Engineer: What surface does this nanobody cover on its target, a protein of the cold-shock DNA-binding family? Numbering runs sequentially along each chain, with no antibody scheme.

The target is: MATGIVKFFAQDKGFGFITPDAGGPDVFVHISAIGTGSPLQDGQKVSYDVGQDRKTGKSKAENVAVLR

The starting nanobody is: QVQLVESGGGMVQPGGSLRLSCAASGFTETVVGYSWVRRAPGKGPEWVSTISDSGGRISYADSVKGRFTISRDNAKNTLYLQMNSLKPEDTALYYCTANTYRIIGGGLYASSYWGQGTQVTVSS

Co-folded model of the target and the binder:
């Protein structure tokens, strides 16, 4: 489980990026990984698990939840 | 080859102003947006501001709202951050970043690009 800040979320495209609190590369998030199914907003604090996109091999966020 | 090159950092007194620039080039993918992210000494990265590729959506961290302005000159492909009313807590290495995507075989392929950063120091 990791934490970060939503860098932006392109609502019309259904994806965005998270800046990890611990540093390192931005983490991709697709709307399907968000438990509520709702778009994220820029600057939201989130928790997530780091998974791997099977097609690209790149990291992606899973089980994304908005924090206070 | 994608390049993001920041400039405009320096030393200023509290209450001063600086304008950061980021020259962007070499993108072959669709750019979704540009952001400024800063890293203060001994701290993790802090998101500062984002502007969409079209310029139609702009957002700021609460800590900088009303003091910082993000903008982009599409003709020059240059991102700016106008920083006013600077405080010692704004001292950090400021990174220009960009996020892109493309669709390959029904899958969405996204990338993140970061510049080297430009130092901003606010002190008496």

Analyst: It covers a face built mostly of strands. The target's F8, F15, F17 and F28 form an aromatic patch, bordered by charged residues including K7, K13, D26, D42 and K55. All the structures and outcomes here are computed predictions of that interface, not measurements.

Engineer: The first candidate changes the binder's V to M at position 32 in CDR1 and S to W at position 112 in CDR3. V32 rests against the target's F8 and F15, and S112 hydrogen-bonds to its D26. Does the binder hold on any differently?

Analyst: Yes, it is predicted to lose much of its hold, and no reliable pose emerges. Tryptophan may be too large for the serine's polar site, though the two mutations aren't separated.

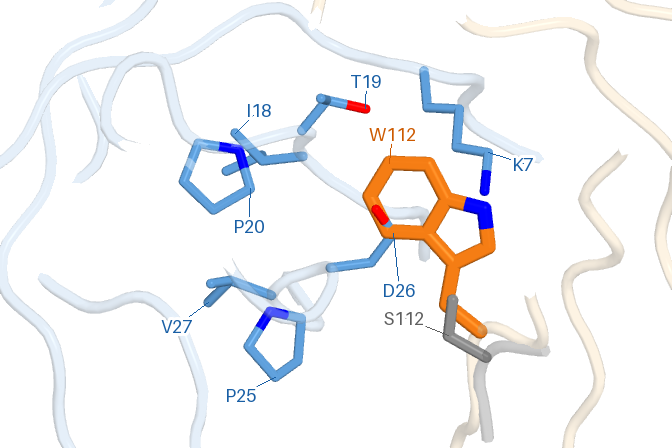
S to W at position 112, overlaid on the earlier pose near target K7, T19 and D26, with the old side chain gray, the new one orange and target residues blue. Each close-up shows one of several predicted models, with close polar atoms joined by dashes; the text goes by what most predictions agree on, which may be fewer bonds.

Engineer: Take R to W at position 57 in CDR2, with N to L at position 99 in CDR3. On the target, R57 forms a salt bridge with D42 and a hydrogen bond to the F9 backbone, while N99 hydrogen-bonds to K7 and D26 and touches F17. Is that worth pursuing?

Analyst: No, predicted binding is far worse, with an uncertain placement. Both mutations put hydrophobic groups where polar ones meet target charges, so either could be responsible.

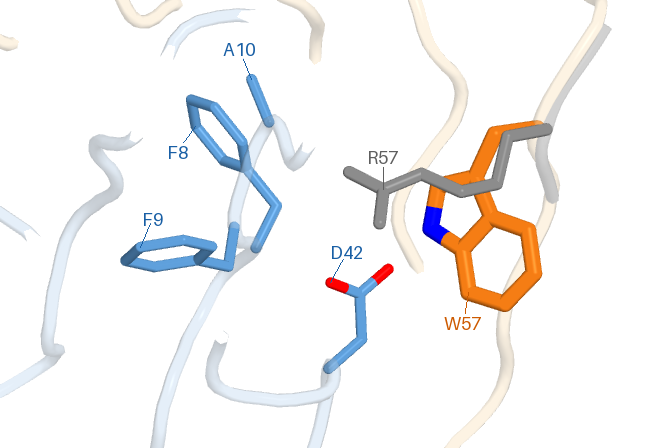
R to W at position 57, overlaid on the earlier pose near target F8, F9 and D42.

Engineer: Suppose we introduce T to N at position 50. This CDR2 threonine hydrogen-bonds to the target's K7 backbone and leans on F8. What happens?

Analyst: Binding probably weakens, and the pose is unresolved. Asparagine is polar too, but its longer amide may not fit where a compact hydroxyl reaches the backbone.

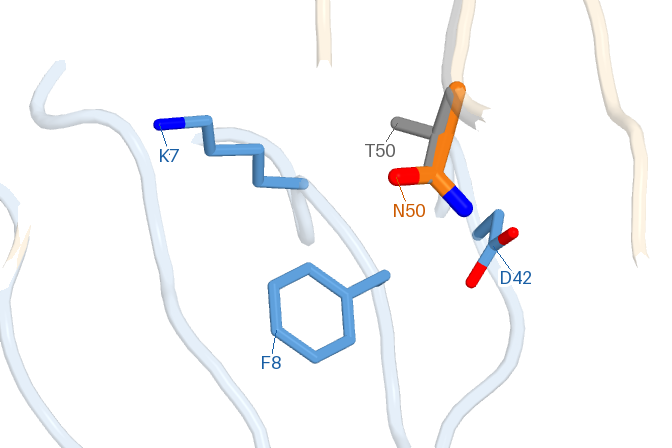
T to N at position 50, overlaid on the earlier pose near target K7, F8 and D42.

Engineer: In CDR3, Y101 lies against the target's K13 and F15, and G105 grazes its K55. Does the hold change with Y to H at position 101 and G to L at position 105?

Analyst: Yes, the modelled hold is far weaker, without a dependable pose. Histidine offers less ring surface, and replacing glycine could restrict the loop, but their shares are unclear.

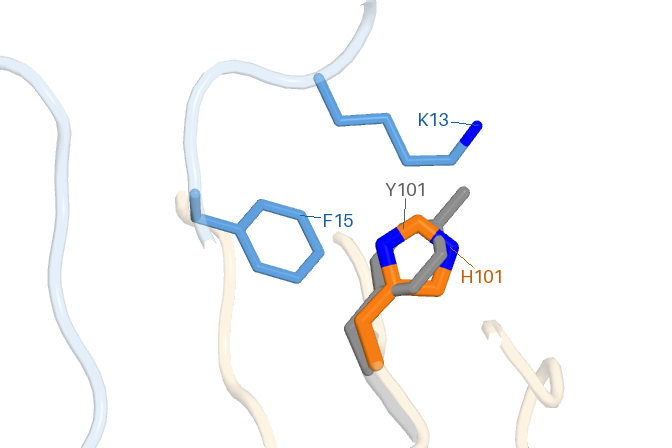
Y to H at position 101, overlaid on the earlier pose near target K13 and F15.

Engineer: Is A to D at position 110, with S to N at position 112, worth pursuing? In CDR3, A110 sits on the target's F17 and F28, and S112 bonds to its D26.

Analyst: No, it is expected to bind worse, and its contacts can't be trusted. Aspartate may pay to shed water against the phenylalanines, while asparagine may disturb the bond to D26.

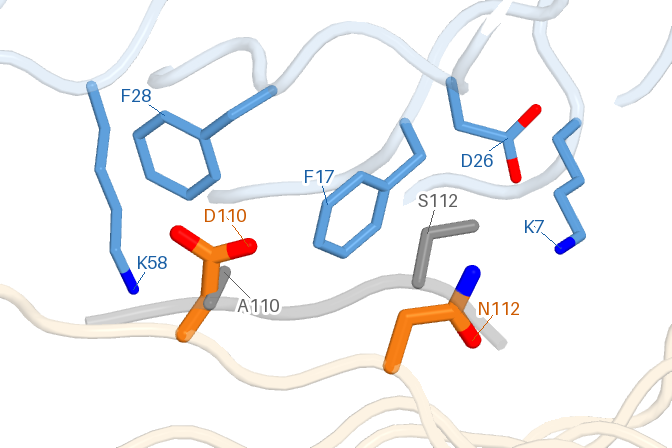
A to D at position 110 and S to N at position 112, with target F17, D26 and F28.

Engineer: What would T to D at position 97 do? That CDR3 threonine hydrogen-bonds to the target's K7.

Analyst: Probably very little. D97 makes a salt bridge with K7 but also sits near the target's negative D26, so attraction and repulsion may cancel. The starting sequence remains the working design.

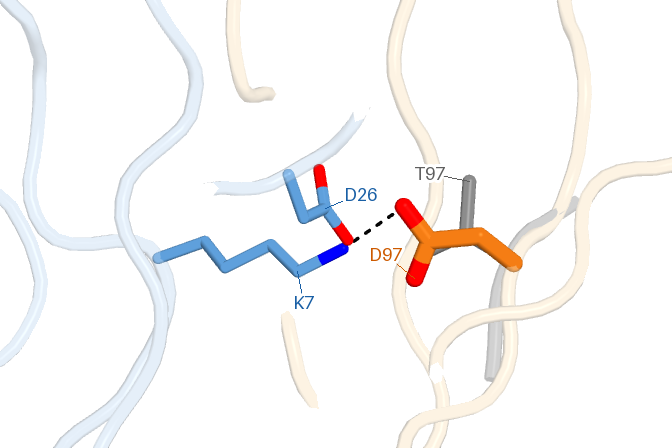
T to D at position 97, with target K7 and D26.

Engineer: Consider V to F at position 32 and T to S at position 50. V32 touches the target's F8 and F15, and T50 meets its F8 and K7 backbone. Does this candidate hold on differently?

Analyst: Not really; the prediction is about the same, so neither mutation is kept. F32 spreads across the target's F8, A10, K13, F15, G16 and F17, while the binder's Y101 loses its packing against K13. S50 retains the backbone bond and F8 contact, suggesting that a small hydroxyl suffices. Here, more contact brings no net gain.

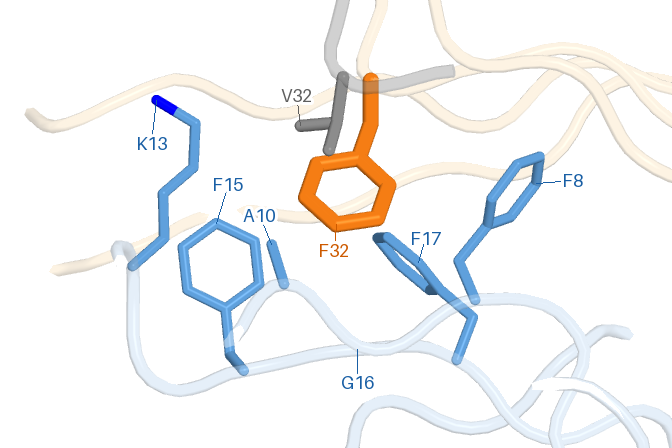
V to F at position 32, with target F8, K13, F15 and F17.

Engineer: Is Y to T at position 101 worth pursuing alone? It replaces the ring lying against the target's K13 and F15.

Analyst: No, computed binding is far worse, and no clear pose forms. Threonine keeps a hydroxyl but probably lacks the reach and flat surface to cover those side chains.

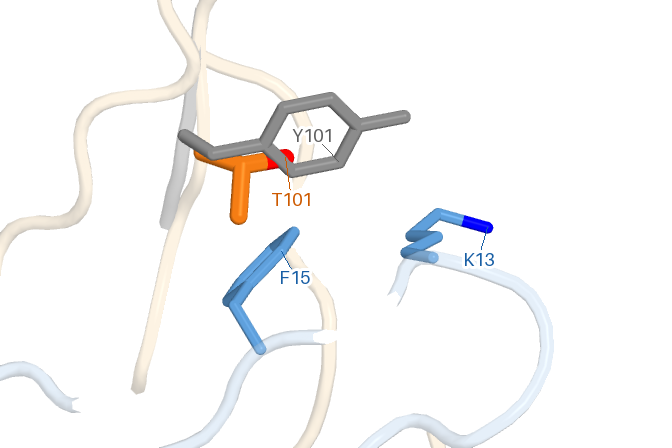
Y to T at position 101, overlaid on the earlier pose near target K13 and F15.

Engineer: Suppose we combine T to F at position 50 with A to R at position 110. T50 meets the target's K7 backbone and F8, and A110 its F17 and F28. What happens to binding?

Analyst: It likely falls sharply, and the arrangement is uncertain. Phenylalanine cannot make the hydroxyl's bond, and arginine brings bulk and charge to the aromatic patch. Either could spoil the fit.

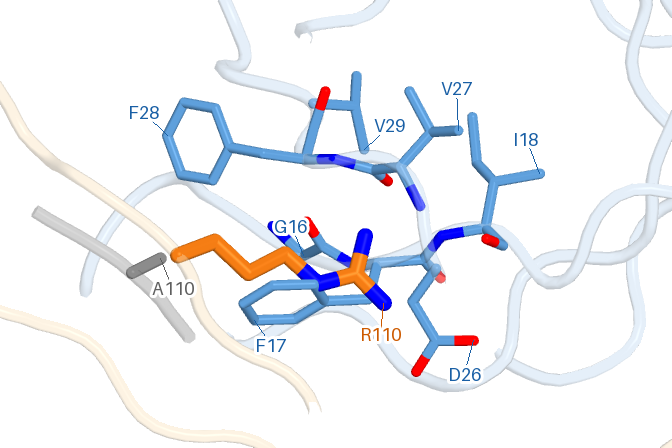
A to R at position 110, overlaid on the earlier pose near target F17, D26 and F28.

Engineer: In CDR3, I104 has no lasting target contact, and G107 only brushes the target's K55. With I to Y at position 104 and G to E at position 107, is the hold any different?

Analyst: Yes, it is predicted to hold far better, and this becomes the working design. E107 lies against K55 and forms a salt bridge, while Y104 makes no steady contact. Elsewhere, binder S35 gains a hydrogen bond to the target's K7 backbone, S112 bonds to K7, and A110 reaches target F15. Some packing by binder S35, W47 and S59 is lost. The new charge pair is a plausible cause, but neither mutation is tested alone.

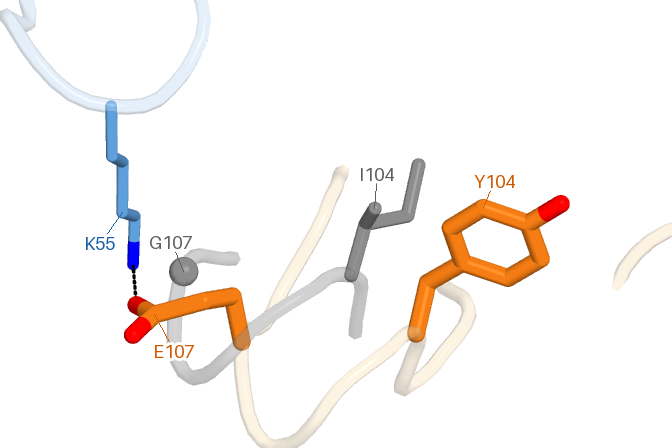
G to E at position 107 and I to Y at position 104, with target K55.

Engineer: From there, is Y to L at position 101, with Y to N at position 113, worth pursuing? Y101 touches the target's K13 and F15 and now hydrogen-bonds to K13. Y113, also in CDR3, skims its K7.

Analyst: No, modelled binding is far worse. L101 keeps only F15, and N113 has no stable contact. Binder L108 also loses F15, and S35 trades its backbone bond for simple contact with K7. With the histidine and threonine candidates, this suggests that position 101 needs tyrosine's ring and reach, though N113 may contribute.

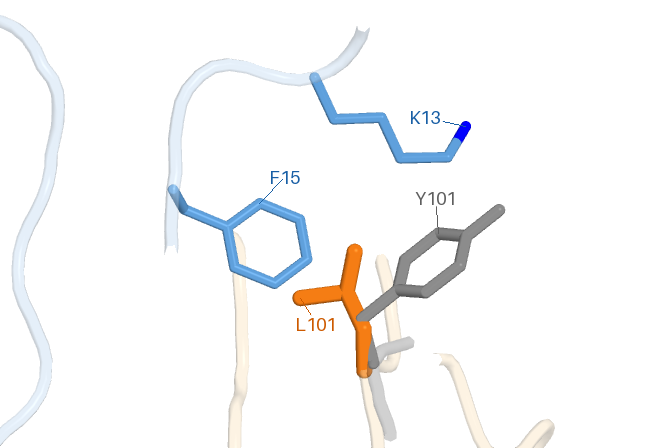
Y to L at position 101, with target K13 and F15.

Engineer: What would follow from S to F at position 111? This CDR3 serine has only glancing contact with the target's F17 and K58.

Analyst: Binding would probably weaken. The ring still hardly meets either residue. Binder N99 loses contact with target F8, while S35 and V37 gain packing against K7. The loop may shift, but the contacts don't clearly explain the loss.

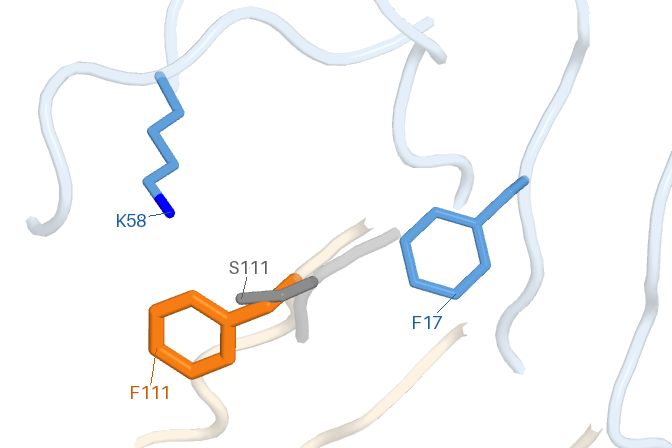
S to F at position 111, with target F17 and K58.

Engineer: If we swap R to I at position 57, where arginine bonds to the target's F9 backbone and D42, does the hold change?

Analyst: Yes, the predicted hold drops greatly. I57 makes no lasting contact, and binder T50 loses touch with D42. Isoleucine has neither arginine's charge nor its hydrogen-bond donors, which likely explains the loss.

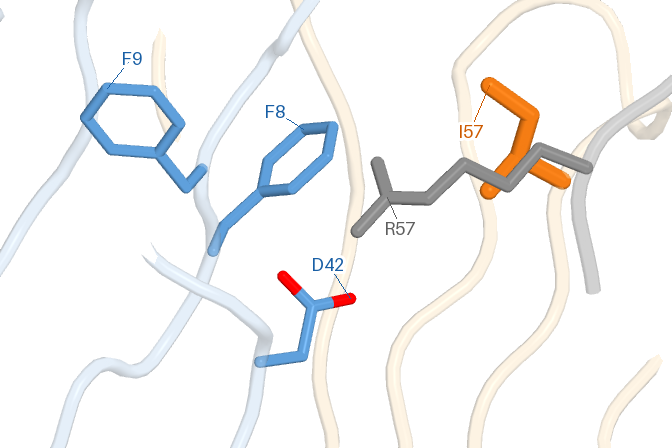
R to I at position 57, with target F8, F9 and D42.

Engineer: Is S to Q at position 112 worth pursuing? In the working design, the serine hydrogen-bonds to the target's K7 and D26 and nestles against F17.

Analyst: No, it is expected to bind far worse, with no trustworthy pose. Glutamine can also hydrogen-bond, so this lone mutation points to limited room at the site.

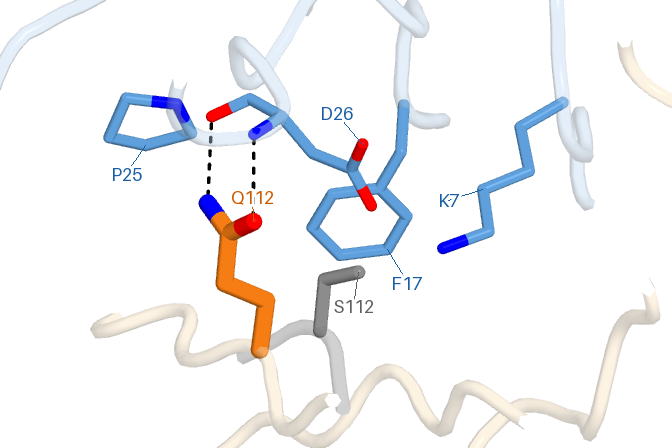
S to Q at position 112, with target K7, F17 and D26.

Engineer: Suppose we introduce Y to F at position 34 and R to F at position 57. Y34, in CDR1, just grazes the target's F8, and R57 engages its F9 backbone and D42. What happens?

Analyst: Binding probably weakens a great deal, and the placement is unclear. Losing arginine's polar bonds would fit the isoleucine result, although the missing hydroxyl at position 34 could matter too.

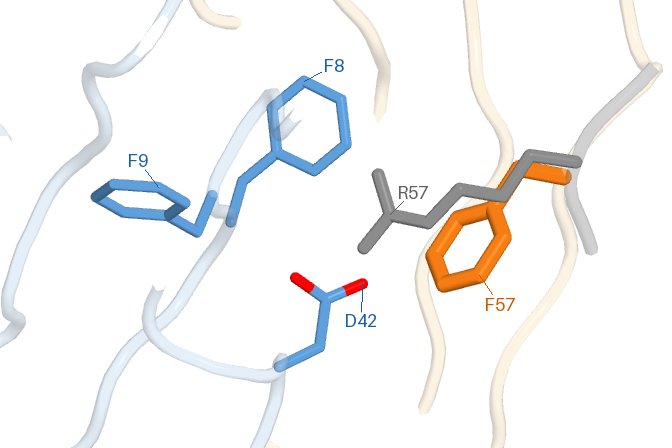
R to F at position 57, with target F8, F9 and D42.

Engineer: L108 in CDR3 covers the target's F15 and F28, and S112 sits among its K7, F17 and D26. Does the hold differ with L to F at position 108 and S to I at position 112?

Analyst: Yes, the computed hold is far weaker, and no convincing pose appears. Isoleucine adds bulk and removes the hydroxyl at an apparently tight site. The effect of F108 alone is unknown.

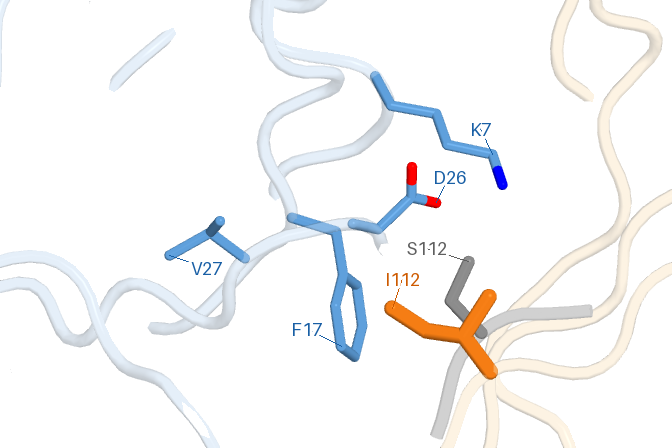
S to I at position 112, with target K7, F17 and D26.

Engineer: Is V to A at position 32 worth pursuing? The valine now touches the target's F8, K13 and F15.

Analyst: Yes, it is predicted to bind better, and the mutation is kept. A32 touches only F8, while binder Y109 gains contact with target K55. A smaller side chain may let neighboring loops settle, but phenylalanine is tolerated alongside S50, so simple crowding is an incomplete explanation.

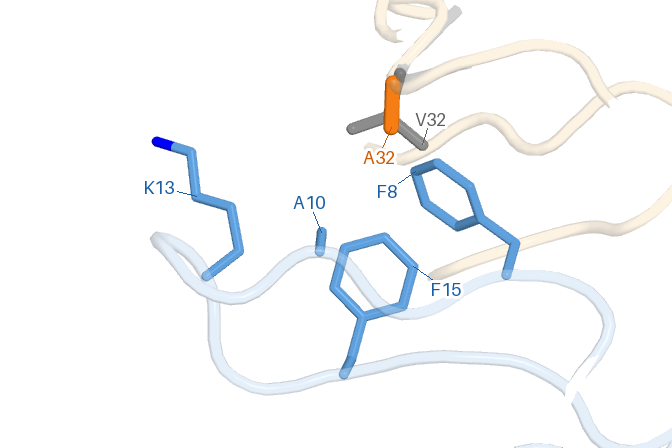
V to A at position 32, with target F8, K13 and F15.

Engineer: Which design comes out best overall?

Analyst: The one carrying V to A at position 32, I to Y at position 104 and G to E at position 107. Its predicted binding is far better than the start's, and its interface is modelled with confidence.

Its sequence is: QVQLVESGGGMVQPGGSLRLSCAASGFTETVAGYSWVRRAPGKGPEWVSTISDSGGRISYADSVKGRFTISRDNAKNTLYLQMNSLKPEDTALYYCTANTYRIYGGELYASSYWGQGTQVTVSS

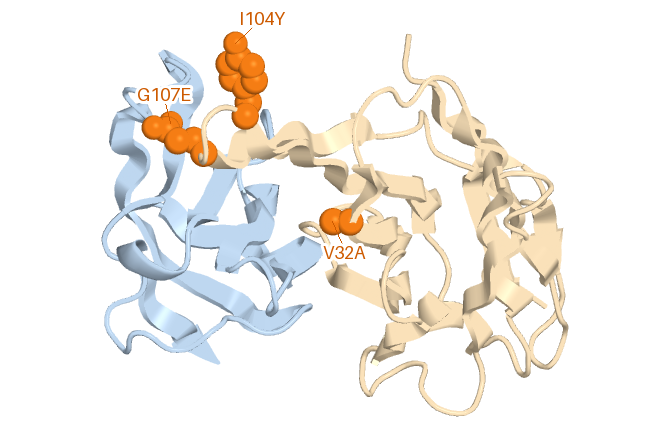
The whole final complex, with the target pale blue, the binder pale orange and side chains that differ from the start as orange spheres.

Engineer: So what does this target want from a binder?

Analyst: The predictions favor covering its aromatic patch with a tyrosine at binder position 101 and nonpolar side chains at L108, A110 and A32. Beside that patch, they favor compact polar residues: T97, N99 and S112 bond to the target's K7, and S112 also to D26. Position 50 appears to suit a small hydroxyl side chain, and the binder's framework P45, W47 and W114 extend the contact surface.

At the rim, they favor keeping R57 and the pair Y104 and E107. Complementing the target's D42 and K55 is a plausible reason, though neither salt bridge appears among the final model's main contacts.

They disfavor larger residues at position 112, smaller ones at 101, hydrophobic replacements at 57 and phenylalanine at 111. Charge at 110 also looks unfavorable, though it appears only in paired mutations. Overall, the predictions favor close fit and matched polar partners over added bulk.